The target is a PEBP-like protein from Dikarya.

Target sequence: MLSWLLAKSKGHDAKSFYARPAFAGHAEQTVAVASPECGPSGAALRPEEHTHDGAGRFPALQWTAPPALADRVREWLLVCEDPDAPLPTPIVHGIYSGIPAPKTTVEAADFVIDDAAQALLKGGFHYGKTRTGAVYIPPRPLLNHGPHRYFFMVVALGEPLDPGLLRSTPTRDQIANEIIGKVLGWGMWVGVAEPNIRTDHEQTKSE

Starting binder sequence: MSLEEIDRLERELRELLQDVRNLLNYIRHYAINGRGGGAAADPNDPEDRQHKEDDREYYRRAEEAAREIRRMLEELRRLRQ

This is the structural model for those sequences.
Amino acid sequence: MLSWLLAKSKGHDAKSFYARPAFAGHAEQTVAVASPECGPSGAALRPEEHTHDGAGRFPALQWTAPPALADRVREWLLVCEDPDAPLPTPIVHGIYSGIPAPKTTVEAADFVIDDAAQALLKGGFHYGKTRTGAVYIPPRPLLNHGPHRYFFMVVALGEPLDPGLLRSTPTRDQIANEIIGKVLGWGMWVGVAEPNIRTDHEQTKSE
Amino acid sequence: MSLEEIDRLERELRELLQDVRNLLNYIRHYAINGRGGGAAADPNDPEDRQHKEDDREYYRRAEEAAREIRRMLEELRRLRQ
Repeated sequence: MLSWLLAKSKGHDAKSFYARPAFAGHAEQTVAVASPECGPSGAALRPEEHTHDGAGRFPALQWTAPPALADRVREWLLVCEDPDAPLPTPIVHGIYSGIPAPKTTVEAADFVIDDAAQALLKGGFHYGKTRTGAVYIPPRPLLNHGPHRYFFMVVALGEPLDPGLLRSTPTRDQIANEIIGKVLGWGMWVGVAEPNIRTDHEQTKSE
Repeated sequence: MSLEEIDRLERELRELLQDVRNLLNYIRHYAINGRGGGAAADPNDPEDRQHKEDDREYYRRAEEAAREIRRMLEELRRLRQ
């Protein structure tokens, strides 16, 4: 146990959503995903805007499928995961399905609930199950664990998912299994968050 | 062992204990106390059940680590006397 803690368990990339069987034959990212407001992939998420310490707003994203895929996309899937969480499988911060093919952007307003009975968001698409039950869990990396990466993955689907599934708040694993044979391509943008290291914890010494 | 060595080790163990307490709170929040039950919605899904069991095992190991660190801190207190 202590050696596991000292190694600071993180980097569960092999268990990430893009490593699931549906992505066999799709090792290369082909969808270009960007966040103009946050910067290039690997940019720091600003605490006051995009983490639990502040507003916790979903970062605006935009993406482009290559011309070879663009006409075949029926809908998009968007998944946010923390592969650096100290749990055996990346923590889902949000999973969103049924994004219409013409919609290649998202912003914070899209993630407001429109109809909870149908898991429907104002953006015209559906949310799935998260660990806390929230539509989106803002980044809150473990203190003194180093930076955490947050993978914002966009998946191009060549077939729409079953409407009943979309309305049922499906799990990450249910979606990953359902998209087998339906993936045309994917890509991701990575945001990074790290809380401050507390070096003035004199109180912990007295105990 | 010198008093200086005892003091240094005590400081390191208290910092480690705080890290383990933070980890326990983290796992509790995401895996045990969440409104979705800290797990996927389908209790008949074997992959979902395995994730719950794995999360509980991580929590148990962190609890054991915290107990071990507290025992070490108590031993250091005895050595100081």

All structures and outcomes here are computed predictions, untested by experiment.

## Trial 1

The binder mutations p.Arg14Thr, p.Tyr26Ile, p.Asp55Gln and p.Tyr58Phe greatly weaken predicted affinity. In the starting binder, Tyr26 and Tyr58 pack around target Pro86, and Asp55 forms a salt bridge with target Arg131. The variant cannot be placed reliably, so loss of these contacts is only a possible cause. The starting binder remains the working design.

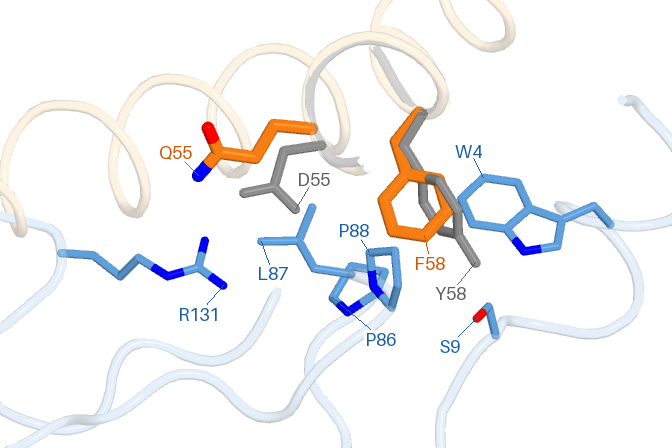
Mutations p.Tyr58Phe and p.Asp55Gln are overlaid on the earlier pose, with old side chains gray, new ones orange, and target residues including Trp4, Leu87 and Arg131 blue. Here and below, any dashes link polar atoms that lie close in one sampled model; the text goes by what most predictions agree on, which may be fewer bonds.

## Trial 2

If p.Arg35Lys, p.Gly36Tyr, p.His51Leu and p.Tyr58Ile are tested together, they should come out behind the working design. The pose shifts, and although binder Tyr36 reaches target Lys129, Leu51 cannot keep histidine's hydrogen bond to target Asp173. The smaller Ile58 retains target Leu87 and Pro88 but loses Trp4 and Pro86.

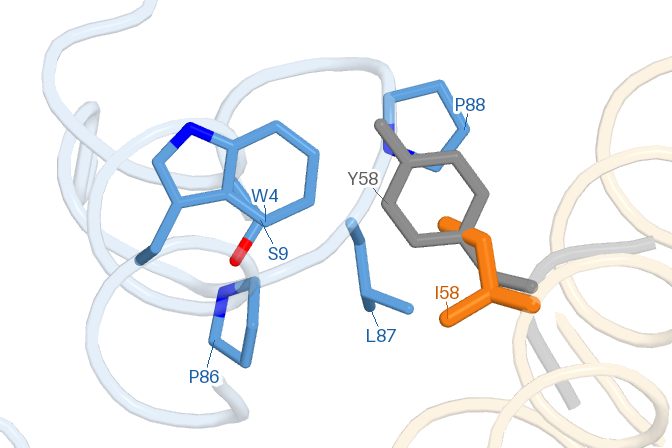
Mutation p.Tyr58Ile is shown with target Trp4, Pro86, Leu87 and Pro88.

## Trial 3

Introduced into the binder, p.Leu16Tyr and p.Asp19Gly severely compromise modelled affinity. Leu16 originally rests on target Leu6, and Asp19 hydrogen-bonds to target Asn144. No dependable pose emerges, but glycine lacks the bonding side chain and may loosen the first helix.

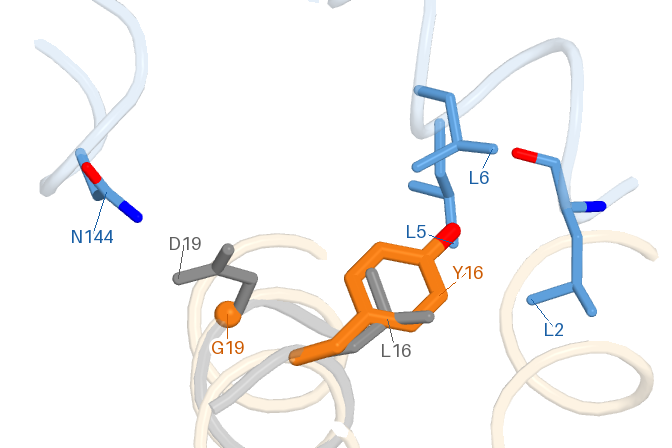
Mutations p.Leu16Tyr and p.Asp19Gly are overlaid on the earlier pose beside target Leu6 and Asn144.

## Trial 4

With p.Arg14Pro, p.Asn22Leu and p.Asp48Glu, affinity will probably fall sharply. The replaced residues have little contact with the target, and the new pose is uncertain. Contacts offer no explanation, though proline may disrupt the first helix.

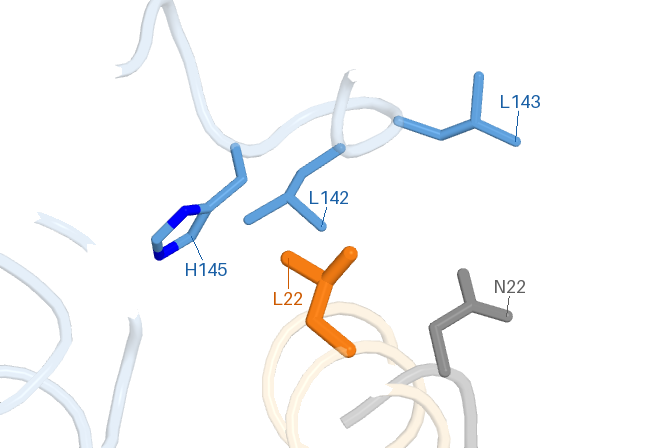
Mutation p.Asn22Leu is shown with target Leu142, Leu143 and His145.

## Trial 5

Upon p.Leu23Phe and p.Asp45Ile, the complex is predicted to form more readily. In a shifted pose, Phe23 keeps target Pro86 and Leu142 and exchanges Trp4 for Leu6; its ring may fill this hydrophobic patch better. Ile45 packs against target Thr171 and removes a negative charge near target Asp173. Either could help, and both enter the working design.

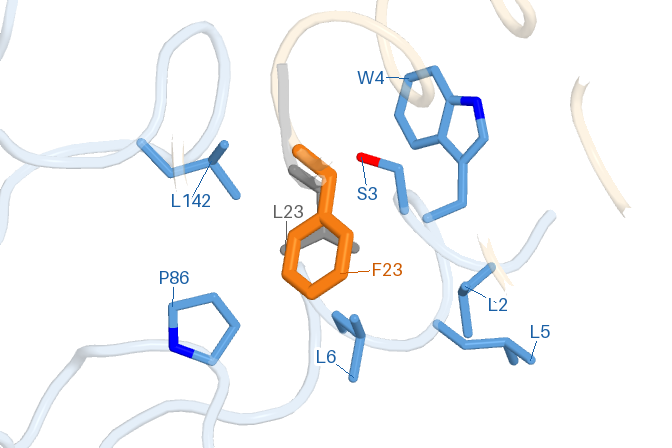
Mutation p.Leu23Phe is shown with target Trp4, Leu6, Pro86 and Leu142.

## Trial 6

As far as predicted binding goes, p.Ile32Pro, p.Glu47Asp and p.His51Asn are together roughly neutral. The shorter Asp47 loses hydrogen bonds to target Thr171 and Asp173, and Asn51 only grazes target Arg131. The pose shifts, and new backbone hydrogen bonds from the binder to target Arg131 and Thr132 may compensate. The mutations are not kept.

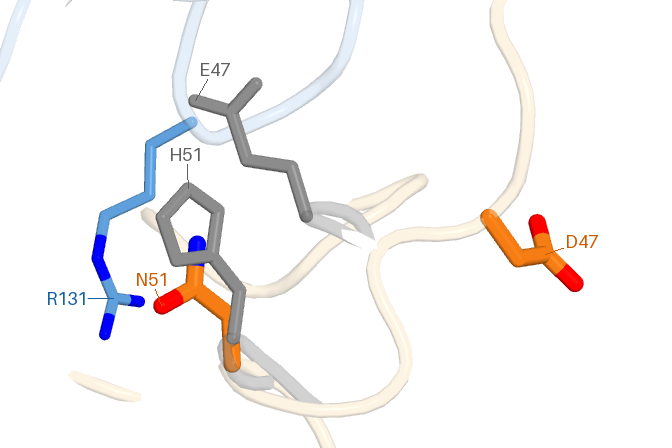
Mutations p.Glu47Asp and p.His51Asn appear beside target Arg131, with the old binder overlaid on the new pose.

## Trial 7

The pair p.Phe23Leu and p.Tyr58Leu greatly weakens computed affinity. Leu23 holds target Pro86 but loses Leu6 and Leu142, whereas Leu58 still meets target Leu87 and Pro88. This suggests that ring size matters at position 23, although the two effects are not separated.

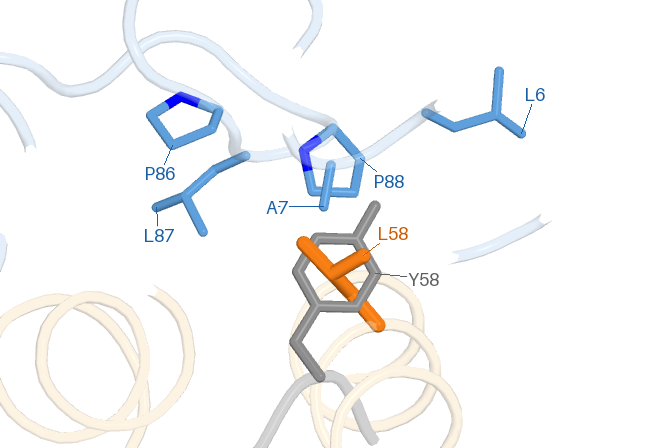
Mutation p.Tyr58Leu is shown with target Pro86, Leu87 and Pro88.

## Trial 8

A variant carrying p.Asp19Ser, p.Ala31Ser and p.Asp48Pro should come out far behind the working design. The binder shifts and Ser31 gains a hydrogen bond to target Arg131. This apparently cannot offset losing both Asp19's hydrogen bond to target Asn144 and Asp48's salt bridge with target Lys129.

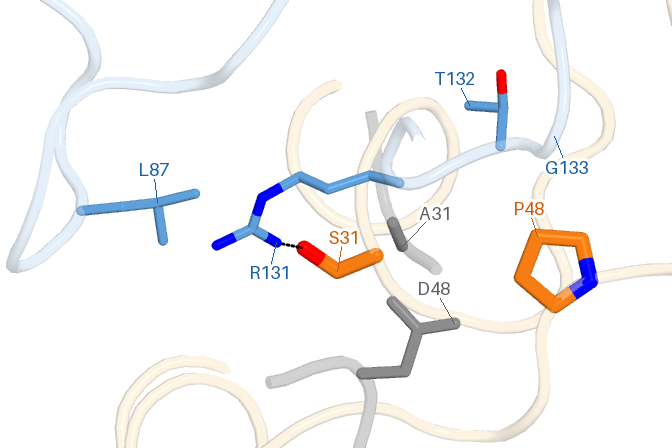
Mutations p.Asp48Pro and p.Ala31Ser appear beside target Arg131 and Thr132, with the old binder overlaid on the new pose.

## Trial 9

Introduced together, p.Asp19Leu, p.Phe23Tyr, p.Asp48Asn and p.Tyr58Gly give a much poorer predicted affinity. The variant has no trustworthy placement. Plausible costs include removing the acidic partners of target Asn144 and Lys129, adding a hydroxyl to a hydrophobic patch, and stripping the ring from target Leu87 and Pro88.

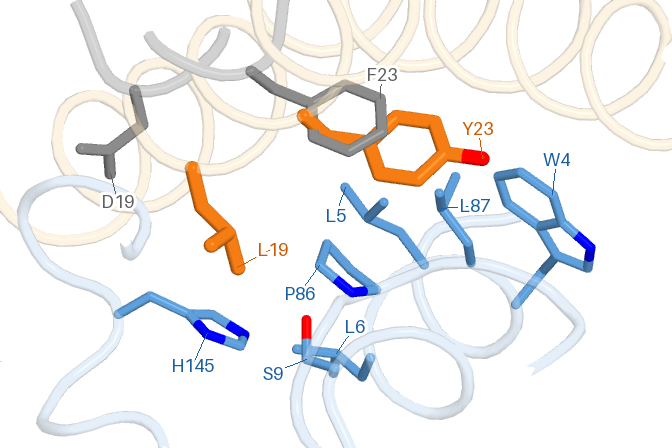
Mutations p.Phe23Tyr and p.Asp19Leu are shown with target Leu6, Pro86 and His145.

## Trial 10

With p.Ile32Val, affinity will probably increase. Ile32, in the binder's loop, only brushes target Lys129 and Arg131, while Val32 packs against Arg131. The smaller branched side chain may settle more easily along the arginine. This isolated mutation joins the working design.

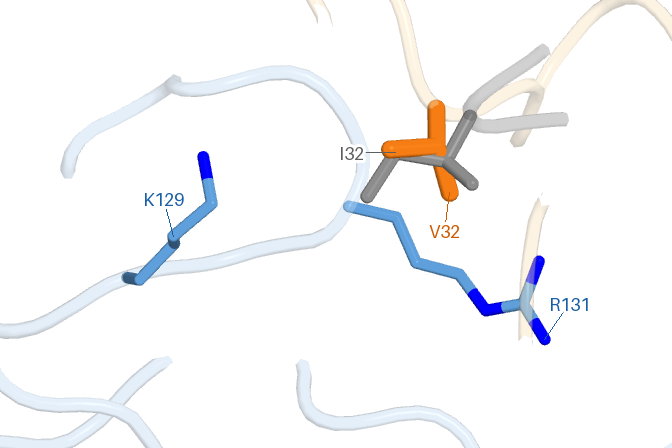
Mutation p.Ile32Val is shown with target Lys129 and Arg131.

## Trial 11

Upon p.Asp19Glu, p.Gly36Glu, p.Asp55Glu and p.Arg61Lys, the complex is expected to form far less readily. Glu55 preserves the salt bridge with target Arg131, but Glu19 loses target Asn144, Lys61 loses target Met1, and Glu36 finds no steady partner. Side-chain length may matter at position 19, and glycine's flexibility at 36.

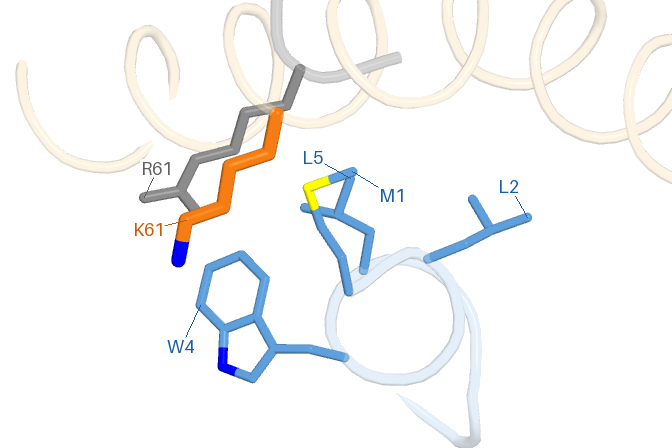
Mutation p.Arg61Lys is shown with target Met1, Leu2, Trp4 and Leu5.

## Trial 12

For modelled binding, p.Glu68Leu is essentially neutral. Neither side chain at this second-helix position steadily touches the target, and contact changes elsewhere bring no clear benefit. The working design keeps Glu68.

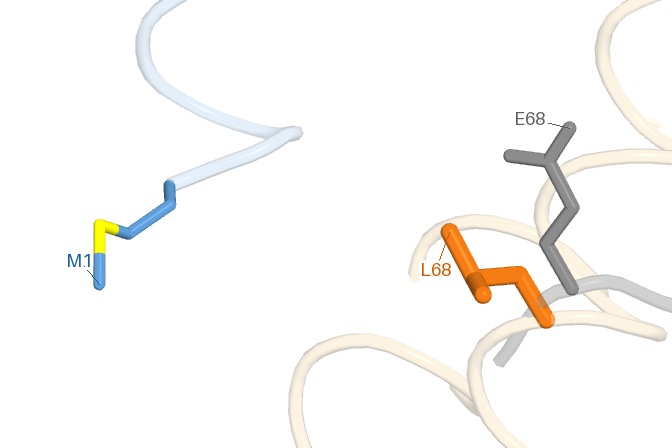
Mutation p.Glu68Leu is shown with target Met1.

## Trial 13

The set p.Leu9Met, p.Asn22Phe, p.Asn25Asp and p.Ala40Pro improves predicted affinity. Phe22 extends packing from target Leu143 to Asn144, and Asp25 supplies the charge for a salt bridge with target Arg140. These seem the likeliest contributors, since Met9 and Pro40 make little or no contact. All four are carried forward.

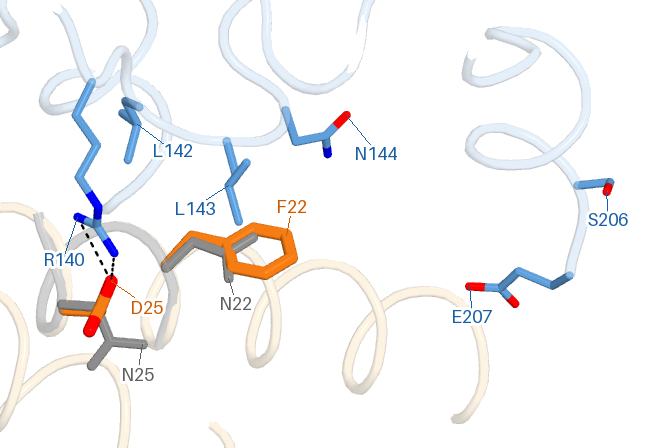
Mutations p.Asn22Phe and p.Asn25Asp are shown with target Arg140, Leu143 and Asn144.

## Trial 14

If tested, p.Asp19Asn, p.Phe22Asp, p.Ile27Leu and p.Asp54Pro should trail the working design by a wide margin. Positions 19 and 22 both lose their hold on target Asn144, and Leu27 scarcely reaches target Leu87. Pro54 still meets target Pro88 but may strain the second helix. The binder's loop also loses backbone hydrogen bonds to target Thr132 and Gly133.

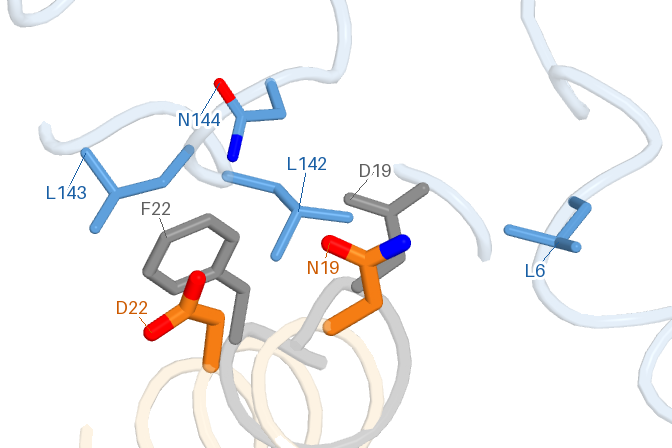
Mutations p.Phe22Asp and p.Asp19Asn are shown with target Leu6, Leu143 and Asn144.

## Trial 15

Placed in the binder, p.Glu15Asp, p.Asp19Ala, p.Val20Ile and p.Glu47Asp severely compromise computed affinity. The pose is unresolved. Asp47 is tolerated in trial 6, so suspicion falls more on removing the hydrogen bond to target Asn144 or enlarging Val20 against target Leu2.

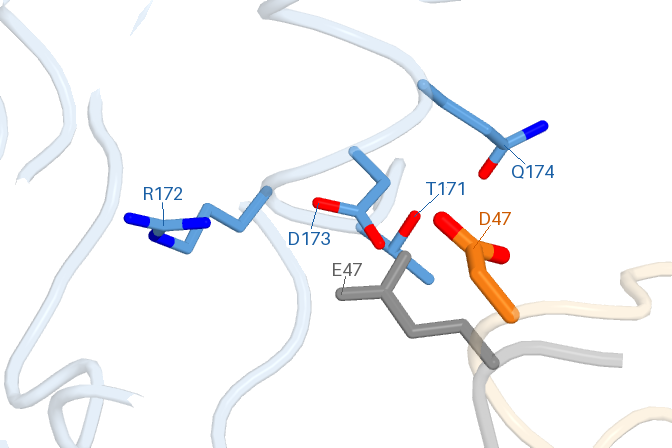
Mutation p.Glu47Asp is shown with target Thr171 and Asp173.

## Trial 16

With p.Leu16Ala, p.Arg56Glu and p.Tyr59Arg, affinity is expected to increase. Ala16 gives up packing against target Leu2, and positions 56 and 59 have no steady contact before or after. Binder Asn33 gains a backbone hydrogen bond with target Arg131, but the mutated residues' own contacts do not explain the gain. All three are kept.

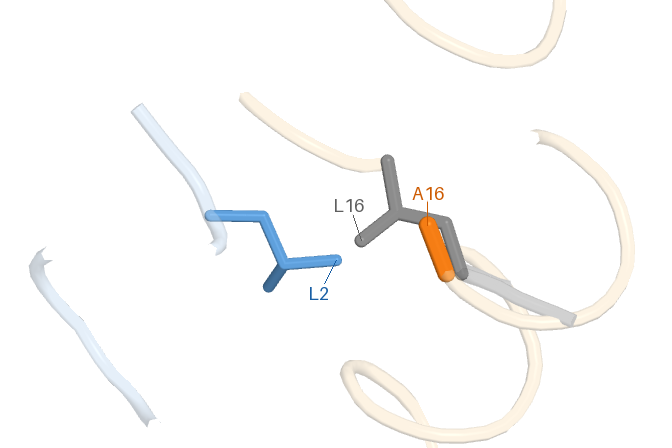
Mutation p.Leu16Ala is shown with target Leu2.

## Trial 17

Upon p.Phe23Ile, p.His29Glu, p.Asn33Gln and p.Gly38Ser, the modelled complex forms far less readily. Ile23 picks up target Leu5 but loses Leu6 and Leu142. Glu29 pairs with target Arg140 while Asp25's salt bridge disappears. Gln33 adds contacts with target Lys129 and Thr132, but Ser38 loses the backbone hydrogen bonds to target Tyr127 and Gly133, perhaps because they require a conformation suited to glycine.

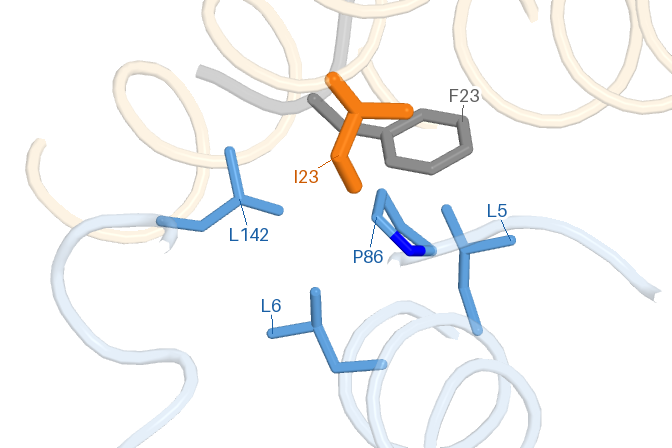
Mutation p.Phe23Ile is shown with target Leu5, Leu6, Pro86 and Leu142.

## What the predictions favor

The best design combines the mutations of trials 5, 10, 13 and 16, and is predicted to bind far better than the starting binder.

Final sequence: MSLEEIDRMERELREALQDVRFFLDYIRHYAVNGRGGGAPADPNIPEDRQHKEDDEEYRRRAEEAAREIRRMLEELRRLRQ

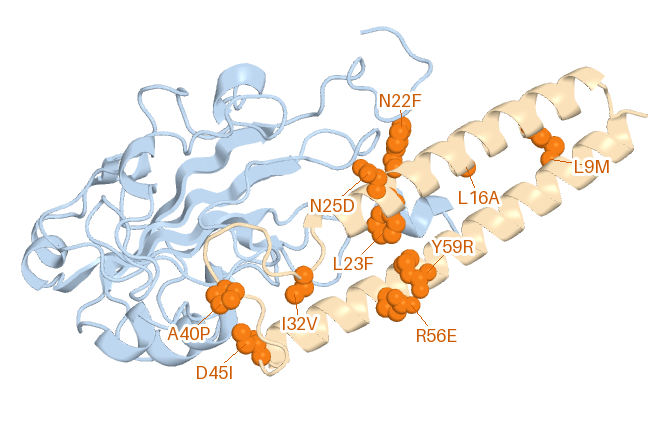
The final complex has the target in pale blue and the binder in pale orange, with side chains that differ from the start as orange spheres.

The predictions favor an aromatic face on the binder's first helix: Phe22 against target Leu143 and Asn144, Phe23 and Tyr26 against target Pro86 and Leu142, and Tyr30 against target Ile91, His93 and Ile137. From the second helix, Tyr58 covers target Leu87 and Pro88. Acidic side chains surround this core, with binder Asp25, Asp48 and Asp55 pairing with target Arg140, Lys129 and Arg131, respectively, and Asp19 hydrogen-bonding to target Asn144. In the binder's loop, the models favor a compact valine at 32 and glycines at 36 and 38, whose backbones bond to target Thr132 and Gly133.

The predictions argue against replacing Asp19 or Tyr58, making Phe23 aliphatic, adding side chains at glycines 36 and 38, or putting proline in the helices, although each of these is tried only alongside other mutations.